User: Which surface of the target does this nanobody cover? The target is a DUF3107 family protein from Corynebacterium, possibly a single domain.

Target: MSVDIKIGFVGSQRELAIASREERDALNNKISAALTADGESVLELDDTVGHRYLIRTSRIAWVEVGEGHSRQVGFIGN

Starting nanobody: QVKLQESGGGLVQPGGSLRLSCASSVPLSSLDAMGWYRQAPGKQRELVAGIYSDGSTKYADSVKGRFTISRDDAKNTVFLQMNSLTTEDTAVYYCNAIEPRGGASFSYWGQGTQVTVSS

Here is the predicted structure of the unmutated complex.
């Protein structure tokens, strides 16, 4: 099972969704630490196929951590 | 990166029809899916209809049989044909696109178009 991470960006109409193999609690802790860090900081996330995402925390507006889906495209409200 | 522009909203009487359009700044072949969400005042945004790159479609139960989603790859545009409209269809309709990035994806939203069904 993967954990879905959805990230909204400041001043942008786009969202990034990442499927992660990390444990939900570990992800919550890492994300919370990155969002509360002083100054310039980078949130690092790995997806299930080996890509690493380096995200400048000053550009993050919000993060959602949720249960993954079997399809890559996650339309809400089947 | 992906810009979405909705059009076709407006005021219509119950029982009427509207067709919404969503133009994409990129080829639809570069997207996993496009779709329409709507949000009425005081309610959560809900999926209305989606169309995947393989042509398969998905509809909310409340719109099945009345709404049809389609795509025109040559125009980089997705359409939502809305028939038999009721006042409960009144909402802002948002276009959404999913751009794949391996084990991740970007989701893009348009600014929305108002649909008002009123006598």

Advisor: The binder's CDR3 pairs with the target strand running from about Gln13 to Ala19, while its CDR1, CDR2 and framework meet the target's tail around Phe75. All structures and outcomes here are computed, not measured. Numbering is sequential along each chain, with no antibody scheme.

User: What does Gly102→Gln do in the binder's CDR3?

Advisor: It is predicted to be harmless, and the starting design remains the running best. Glycine only grazes target Asp47, Val49 and His51. The mutant's placement is uncertain, so its contacts cannot explain the tie.

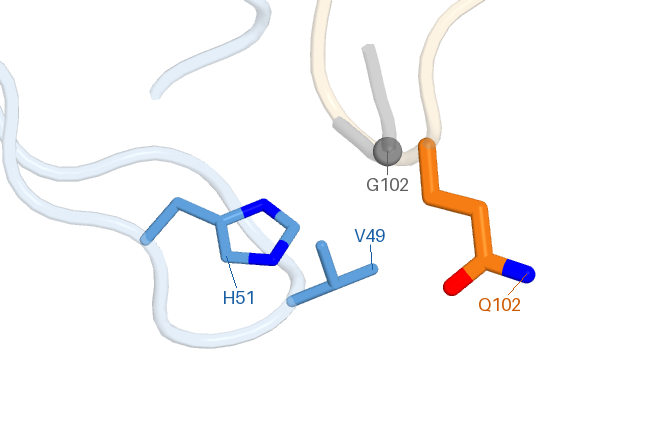
Gly102→Gln near target Val49 and His51, with the old side chain gray, the new one orange and target residues blue. Each close-up shows one of several predicted models, with close polar atoms joined by dashes; the text counts only contacts that most of the models share.

User: And Phe106→Trp?

Advisor: This mutant is predicted to bind better and becomes the running best. Phenylalanine rests on target Arg14 and Leu16; tryptophan also reaches Phe9 and Glu15. Its broader ring probably covers the patch more fully, offsetting a lost hydrogen bond from binder Arg101's backbone to target Tyr53.

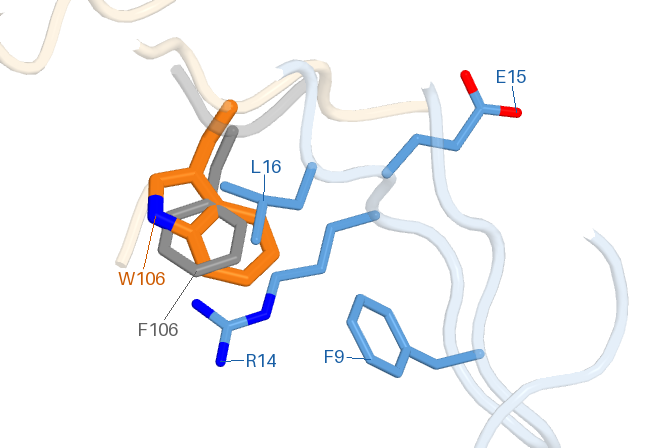
Phe106→Trp with target Phe9, Arg14, Glu15 and Leu16.

User: What about Ala104→His + Trp106→His?

Advisor: The calculation strongly disfavors the pair. Alanine sits against target Ile18 and Tyr53, and tryptophan against the Phe9 patch, but the mutant has no reliable pose. Polar rings may suit these largely hydrophobic spots poorly, though neither substitution is tested alone.

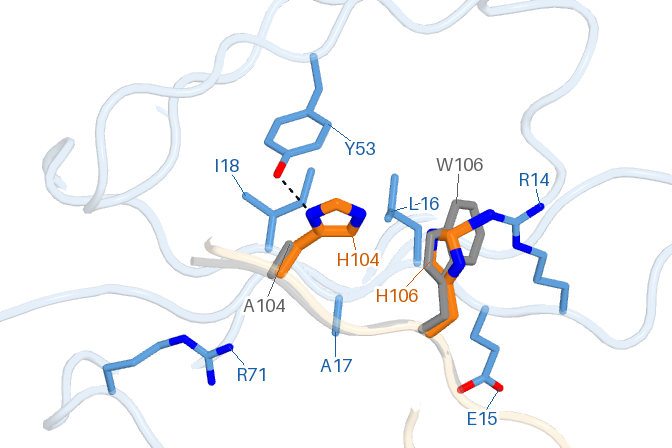
Ala104→His + Trp106→His with target Arg14 through Ile18 and Tyr53.

User: How does Gly35→Ala fare in CDR1?

Advisor: It is about level by the score and is not kept. The added methyl turns a glancing touch on target Phe75 into packing, apparently too little to matter.

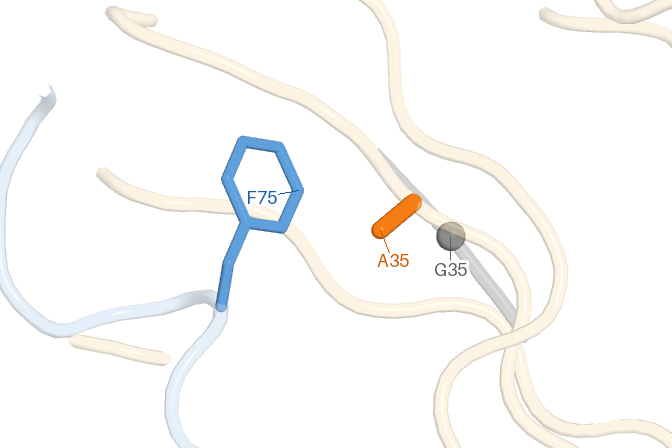
Gly35→Ala beside target Phe75.

User: And Gly102→Leu?

Advisor: Predicted binding hardly changes, so glycine stays. It brushes target Val49, and leucine merely skims that residue, Asp47, His51 and Tyr53. This position seems to offer little to grip.

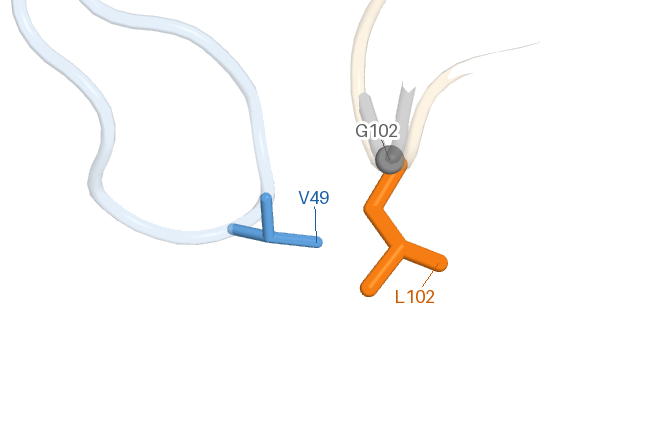
Gly102→Leu near target Val49.

User: What follows from Ser105→Asp?

Advisor: A weaker binder is expected. Serine's backbone hydrogen-bonds to that of target Ala17, whereas the mutant cannot be placed with confidence. A charge may be hard to accommodate beside the paired strands.

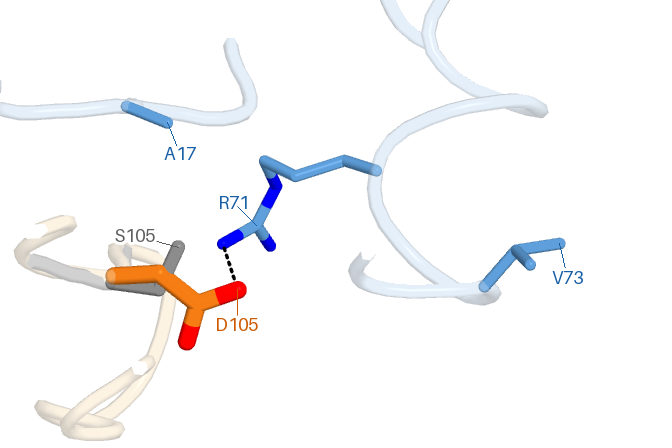
Ser105→Asp with target Ala17, Arg71 and Val73.

User: And Gly102→Asn + Trp106→Leu?

Advisor: Together they are predicted to be very harmful. No dependable pose replaces glycine's light touch on target Val49 and tryptophan's broad packing. Since position 102 tolerates other substitutions, losing the ring is the likelier cause, though unproven.

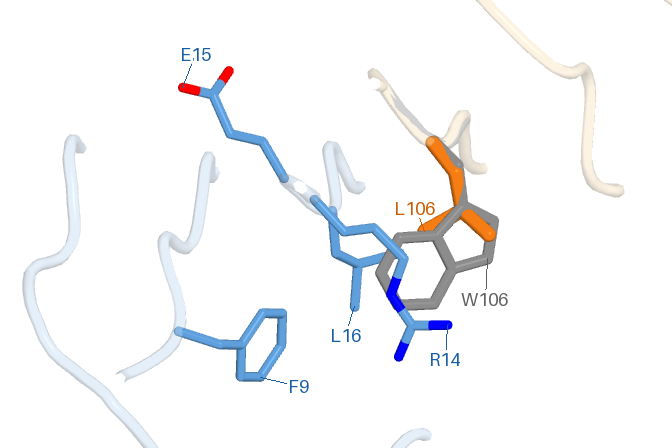
Trp106→Leu with target Phe9, Arg14, Glu15 and Leu16.

User: What does Gly103→Leu do?

Advisor: The mutant is far inferior by the score. Glycine pairs backbone to backbone with target Ala19, and with leucine the binding mode is unresolved. There may be little room beside the target's Asp47 to Val49 stretch.

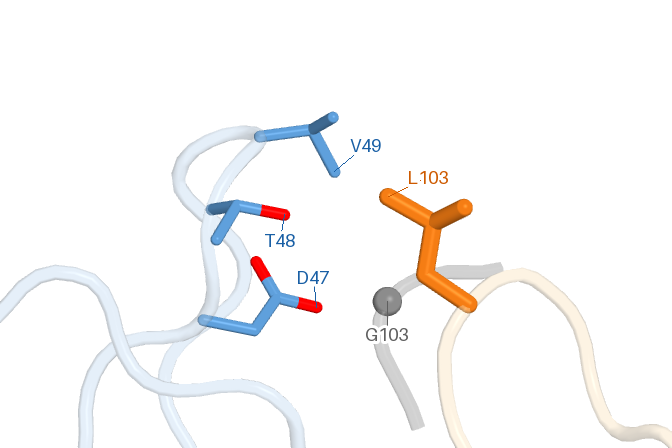
Gly103→Leu beside target Asp47, Thr48 and Val49.

User: And Tyr52→Gly + Gly103→Met?

Advisor: This pair is predicted to bind much worse, with no trustworthy pose. It removes a CDR2 ring from target Phe75 and adds bulk beside the backbone bond to target Ala19. Either could contribute.

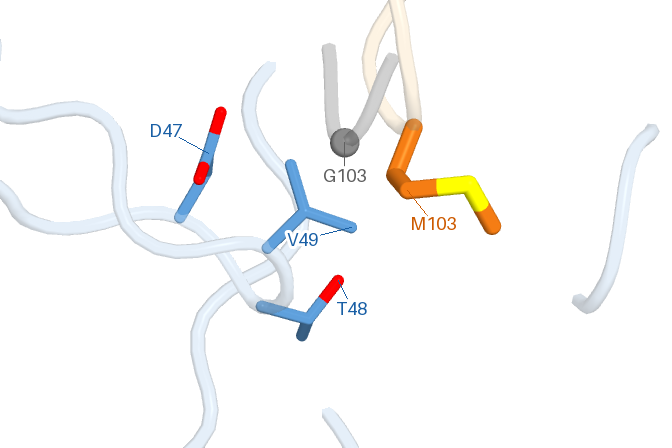
Gly103→Met, laid onto the earlier design's pose, with target Asp47, Thr48 and Val49.

User: How about Asn96→Trp?

Advisor: It is predicted to be harmless but is not adopted. Asparagine scarcely reaches target Phe75; tryptophan packs against it and Gly74, and binder Ser107 gains a hydrogen bond to target Glu15. The contacts do not explain why no benefit follows.

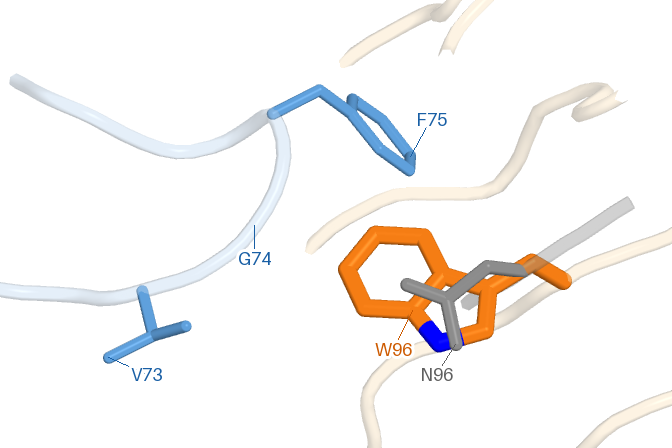
Asn96→Trp with target Val73, Gly74 and Phe75.

User: And Gly103→Asp?

Advisor: It is heavily disfavored by the calculation. Glycine's pairing with target Ala19 gives way to an uncertain pose. Repulsion from target Asp47 is possible, but leucine's similar result suggests crowding.

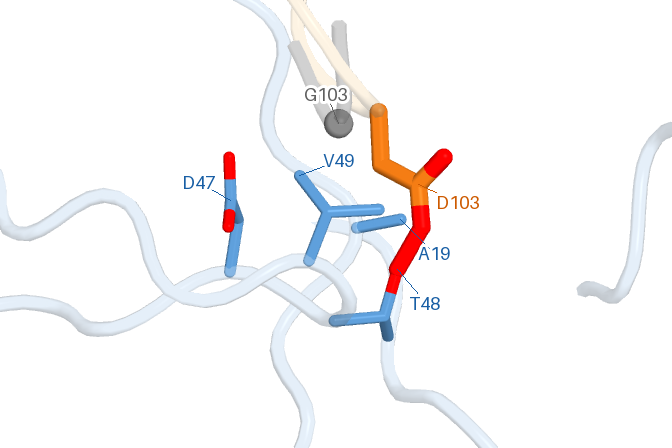
Gly103→Asp with target Ala19, Asp47, Thr48 and Val49.

User: What happens with Tyr52→Val?

Advisor: The calculation is indifferent, and tyrosine stays. Both side chains lie against target Phe75, so a smaller hydrophobic group seems sufficient here.

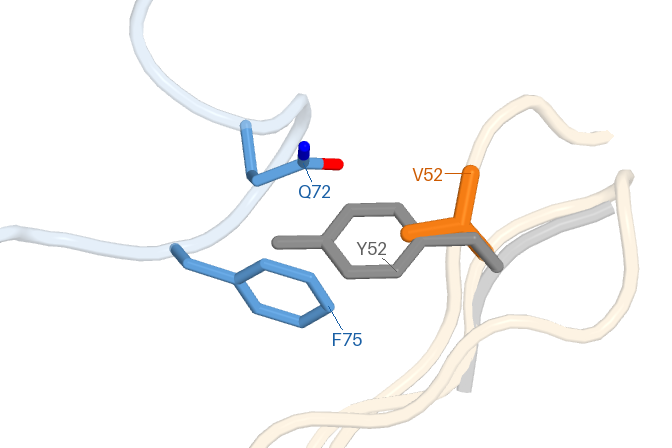
Tyr52→Val with target Gln72 and Phe75.

User: And Ser107→Ile?

Advisor: A much stronger binder is expected, and it becomes the running best. Isoleucine keeps serine's backbone pairing with target Glu15 and adds packing on Lys6, Glu15, Ala17 and Gly74. A branched hydrophobic side chain suits a strand and probably fills space serine leaves open. Binder Asp54 also gains a salt bridge to target Arg71, while binder Trp109 loses its backbone bond to target Gln13.

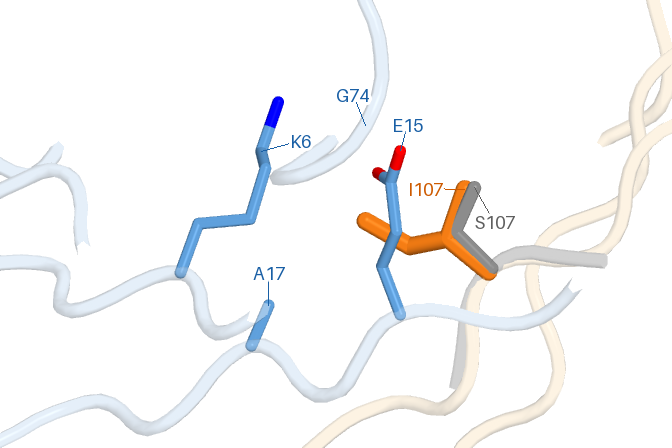
Ser107→Ile with target Lys6, Glu15, Ala17 and Gly74.

User: What about Ile107→Arg?

Advisor: It is predicted to be very harmful, so isoleucine stays. Arginine retains the pairing with target Glu15, packs on Ala17 and Ile76, and hydrogen-bonds to Gly74's backbone. However, it brings positive charge close to target Lys6, a likely penalty. Binder Trp109 regains its bond, but binder Asp54 loses its salt bridge.

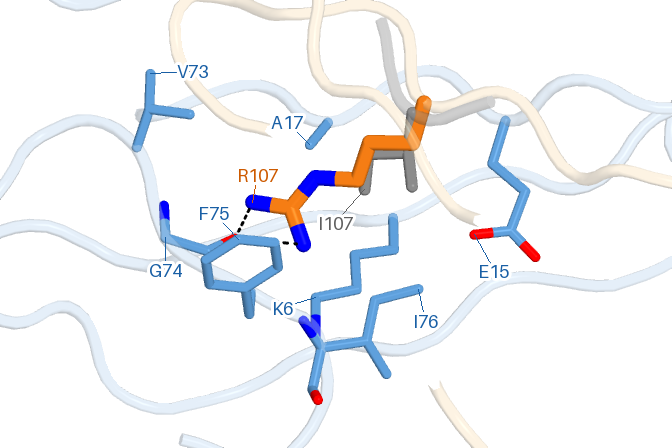
Ile107→Arg with target Lys6, Glu15, Ala17 and Val73 through Ile76.

User: And Pro100→Arg + Tyr108→Thr?

Advisor: The pair is superior by the score and becomes the running best. Proline has no steady contact, whereas arginine packs on target Gly74; threonine takes over tyrosine's contact with target Arg14. The pose shifts: binder Ala33, Tyr52 and Ile98 gain packing on target Ile76, while binder Ala33 and Tyr37 leave target Phe75, and Tyr37 loses its hydrogen bond to Ile76. This repacking may help, but neither substitution can be credited alone.

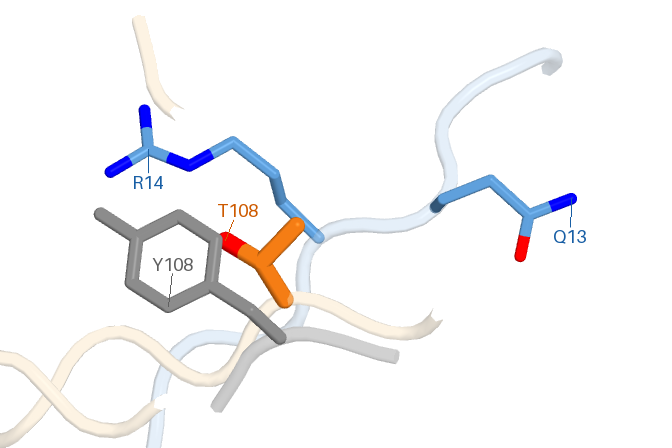
Tyr108→Thr with target Gln13 and Arg14.

User: How does Gly103→Pro + Trp106→Phe compare?

Advisor: It is predicted to bind worse. Proline keeps the backbone bond to target Ala19 and packs on Asp47 and Val49, but lacks glycine's hydrogen bond to Asp47. Phenylalanine gives up target Phe9 and Glu15. As the pose moves, binder Ala33 trades target Ile76 for Phe75, and binder Thr108 leaves target Arg14. Both substitutions plausibly cost something.

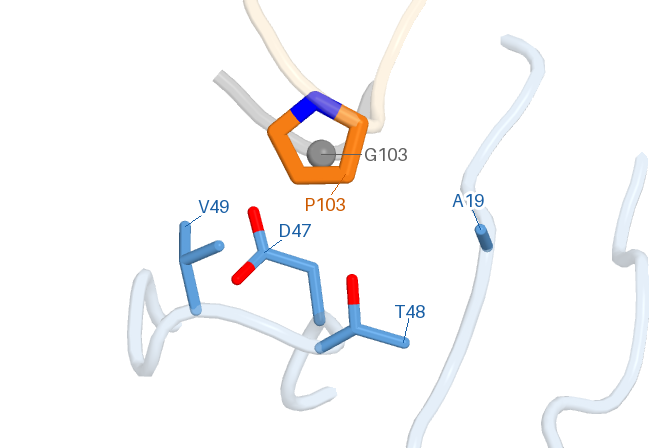
Gly103→Pro with target Ala19, Asp47, Thr48 and Val49.

User: And Ile98→Asn + Thr108→Tyr?

Advisor: The calculation disfavors this mutant. Asparagine touches target Phe75 instead of isoleucine's Gly74 and Ile76, while tyrosine, like threonine, packs on target Arg14. Binder Tyr52 loses target Ile76, and binder Glu99 loses a salt bridge to target Arg14. Poorer hydrophobic cover of the tail may contribute, but the effects are not separated.

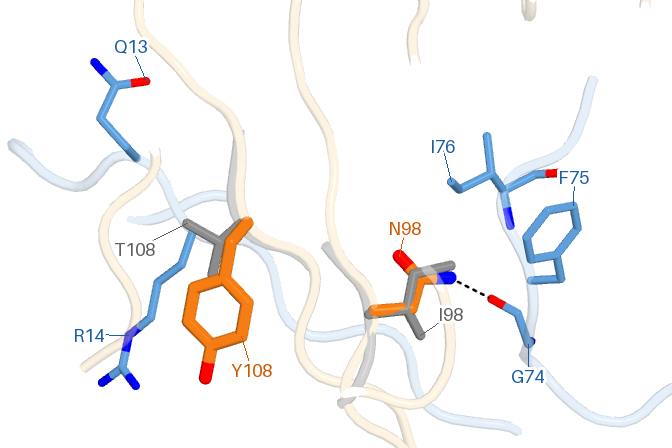
Ile98→Asn + Thr108→Tyr with target Gln13, Arg14, Gly74, Phe75 and Ile76.

User: What does Gly103→Leu do in the current running best?

Advisor: It is again expected to be a far weaker binder. Leucine packs on target Val49, but glycine's backbone hydrogen bonds to target Ala19 and Asp47 vanish, consistent with bulk pushing the loop away.

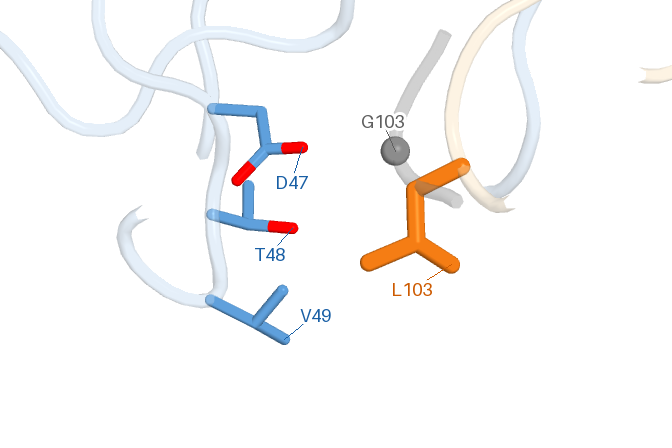
Gly103→Leu with target Asp47, Thr48 and Val49.

User: And Ser105→Ala?

Advisor: This is predicted to be helpful and is carried forward. Backbone pairing with target Ala17 persists, serine's hydrogen bond to target Gly74 goes, and binder Lys58 gains packing on target Ile76. Given the aspartate result, a small nonpolar side chain may fit best.

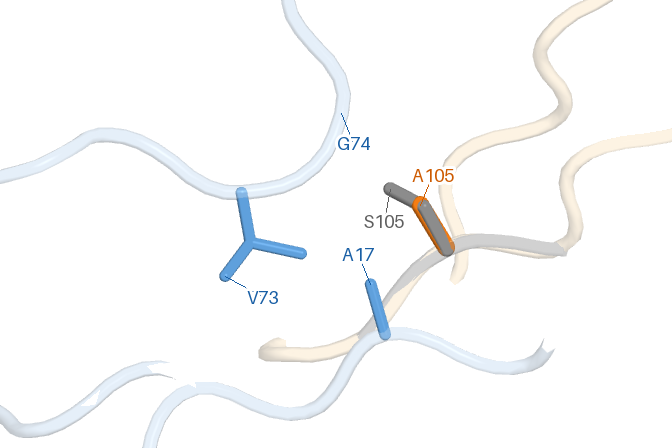
Ser105→Ala with target Ala17, Val73 and Gly74.

User: Which design is best overall?

Advisor: The one carrying Pro100→Arg + Ser105→Ala + Phe106→Trp + Ser107→Ile + Tyr108→Thr. It is predicted to bind far better than the start, with a confidently modelled interface.

Final nanobody: QVKLQESGGGLVQPGGSLRLSCASSVPLSSLDAMGWYRQAPGKQRELVAGIYSDGSTKYADSVKGRFTISRDDAKNTVFLQMNSLTTEDTAVYYCNAIERRGGAAWITWGQGTQVTVSS

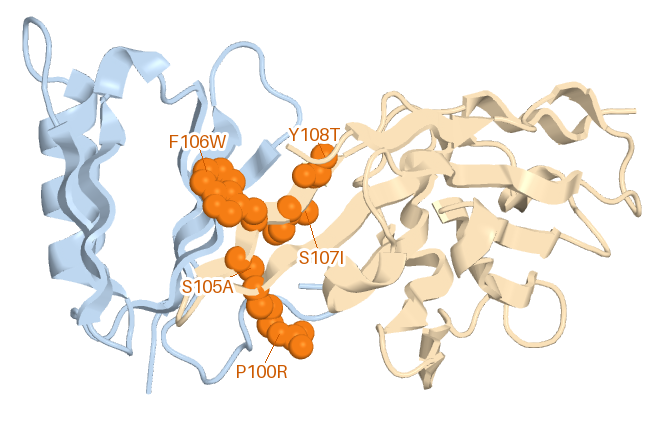
The whole final complex, with the target pale blue, the binder pale orange and side chains that differ from the start as orange spheres.

User: So what does this target want from a binder?

Advisor: The predictions favor a CDR3 that extends the target's sheet, with binder positions 103, 105, 107 and 109 pairing with the backbone of target Ala19, Ala17, Glu15 and Gln13. They favor glycine at 103, alanine at 105, tryptophan at 106 over target Phe9 and Leu16, and isoleucine at 107, although the final model retains only that residue's backbone bond. Binder Ala104 sits on target Ile18 and Tyr53, and binder Glu99 and Thr108 hold target Arg14.

The target's tail, from Gly74 to Ile76, is covered by binder Ala33, Leu47, Tyr52, Lys58, Ile98 and Arg100, largely through packing. Extra bulk at binder positions 35, 96 and 102 brings no predicted gain. The calculations argue against bulk or charge at 103, aspartate at 105, a smaller side chain at 106, and positive charge at 107 beside target Lys6.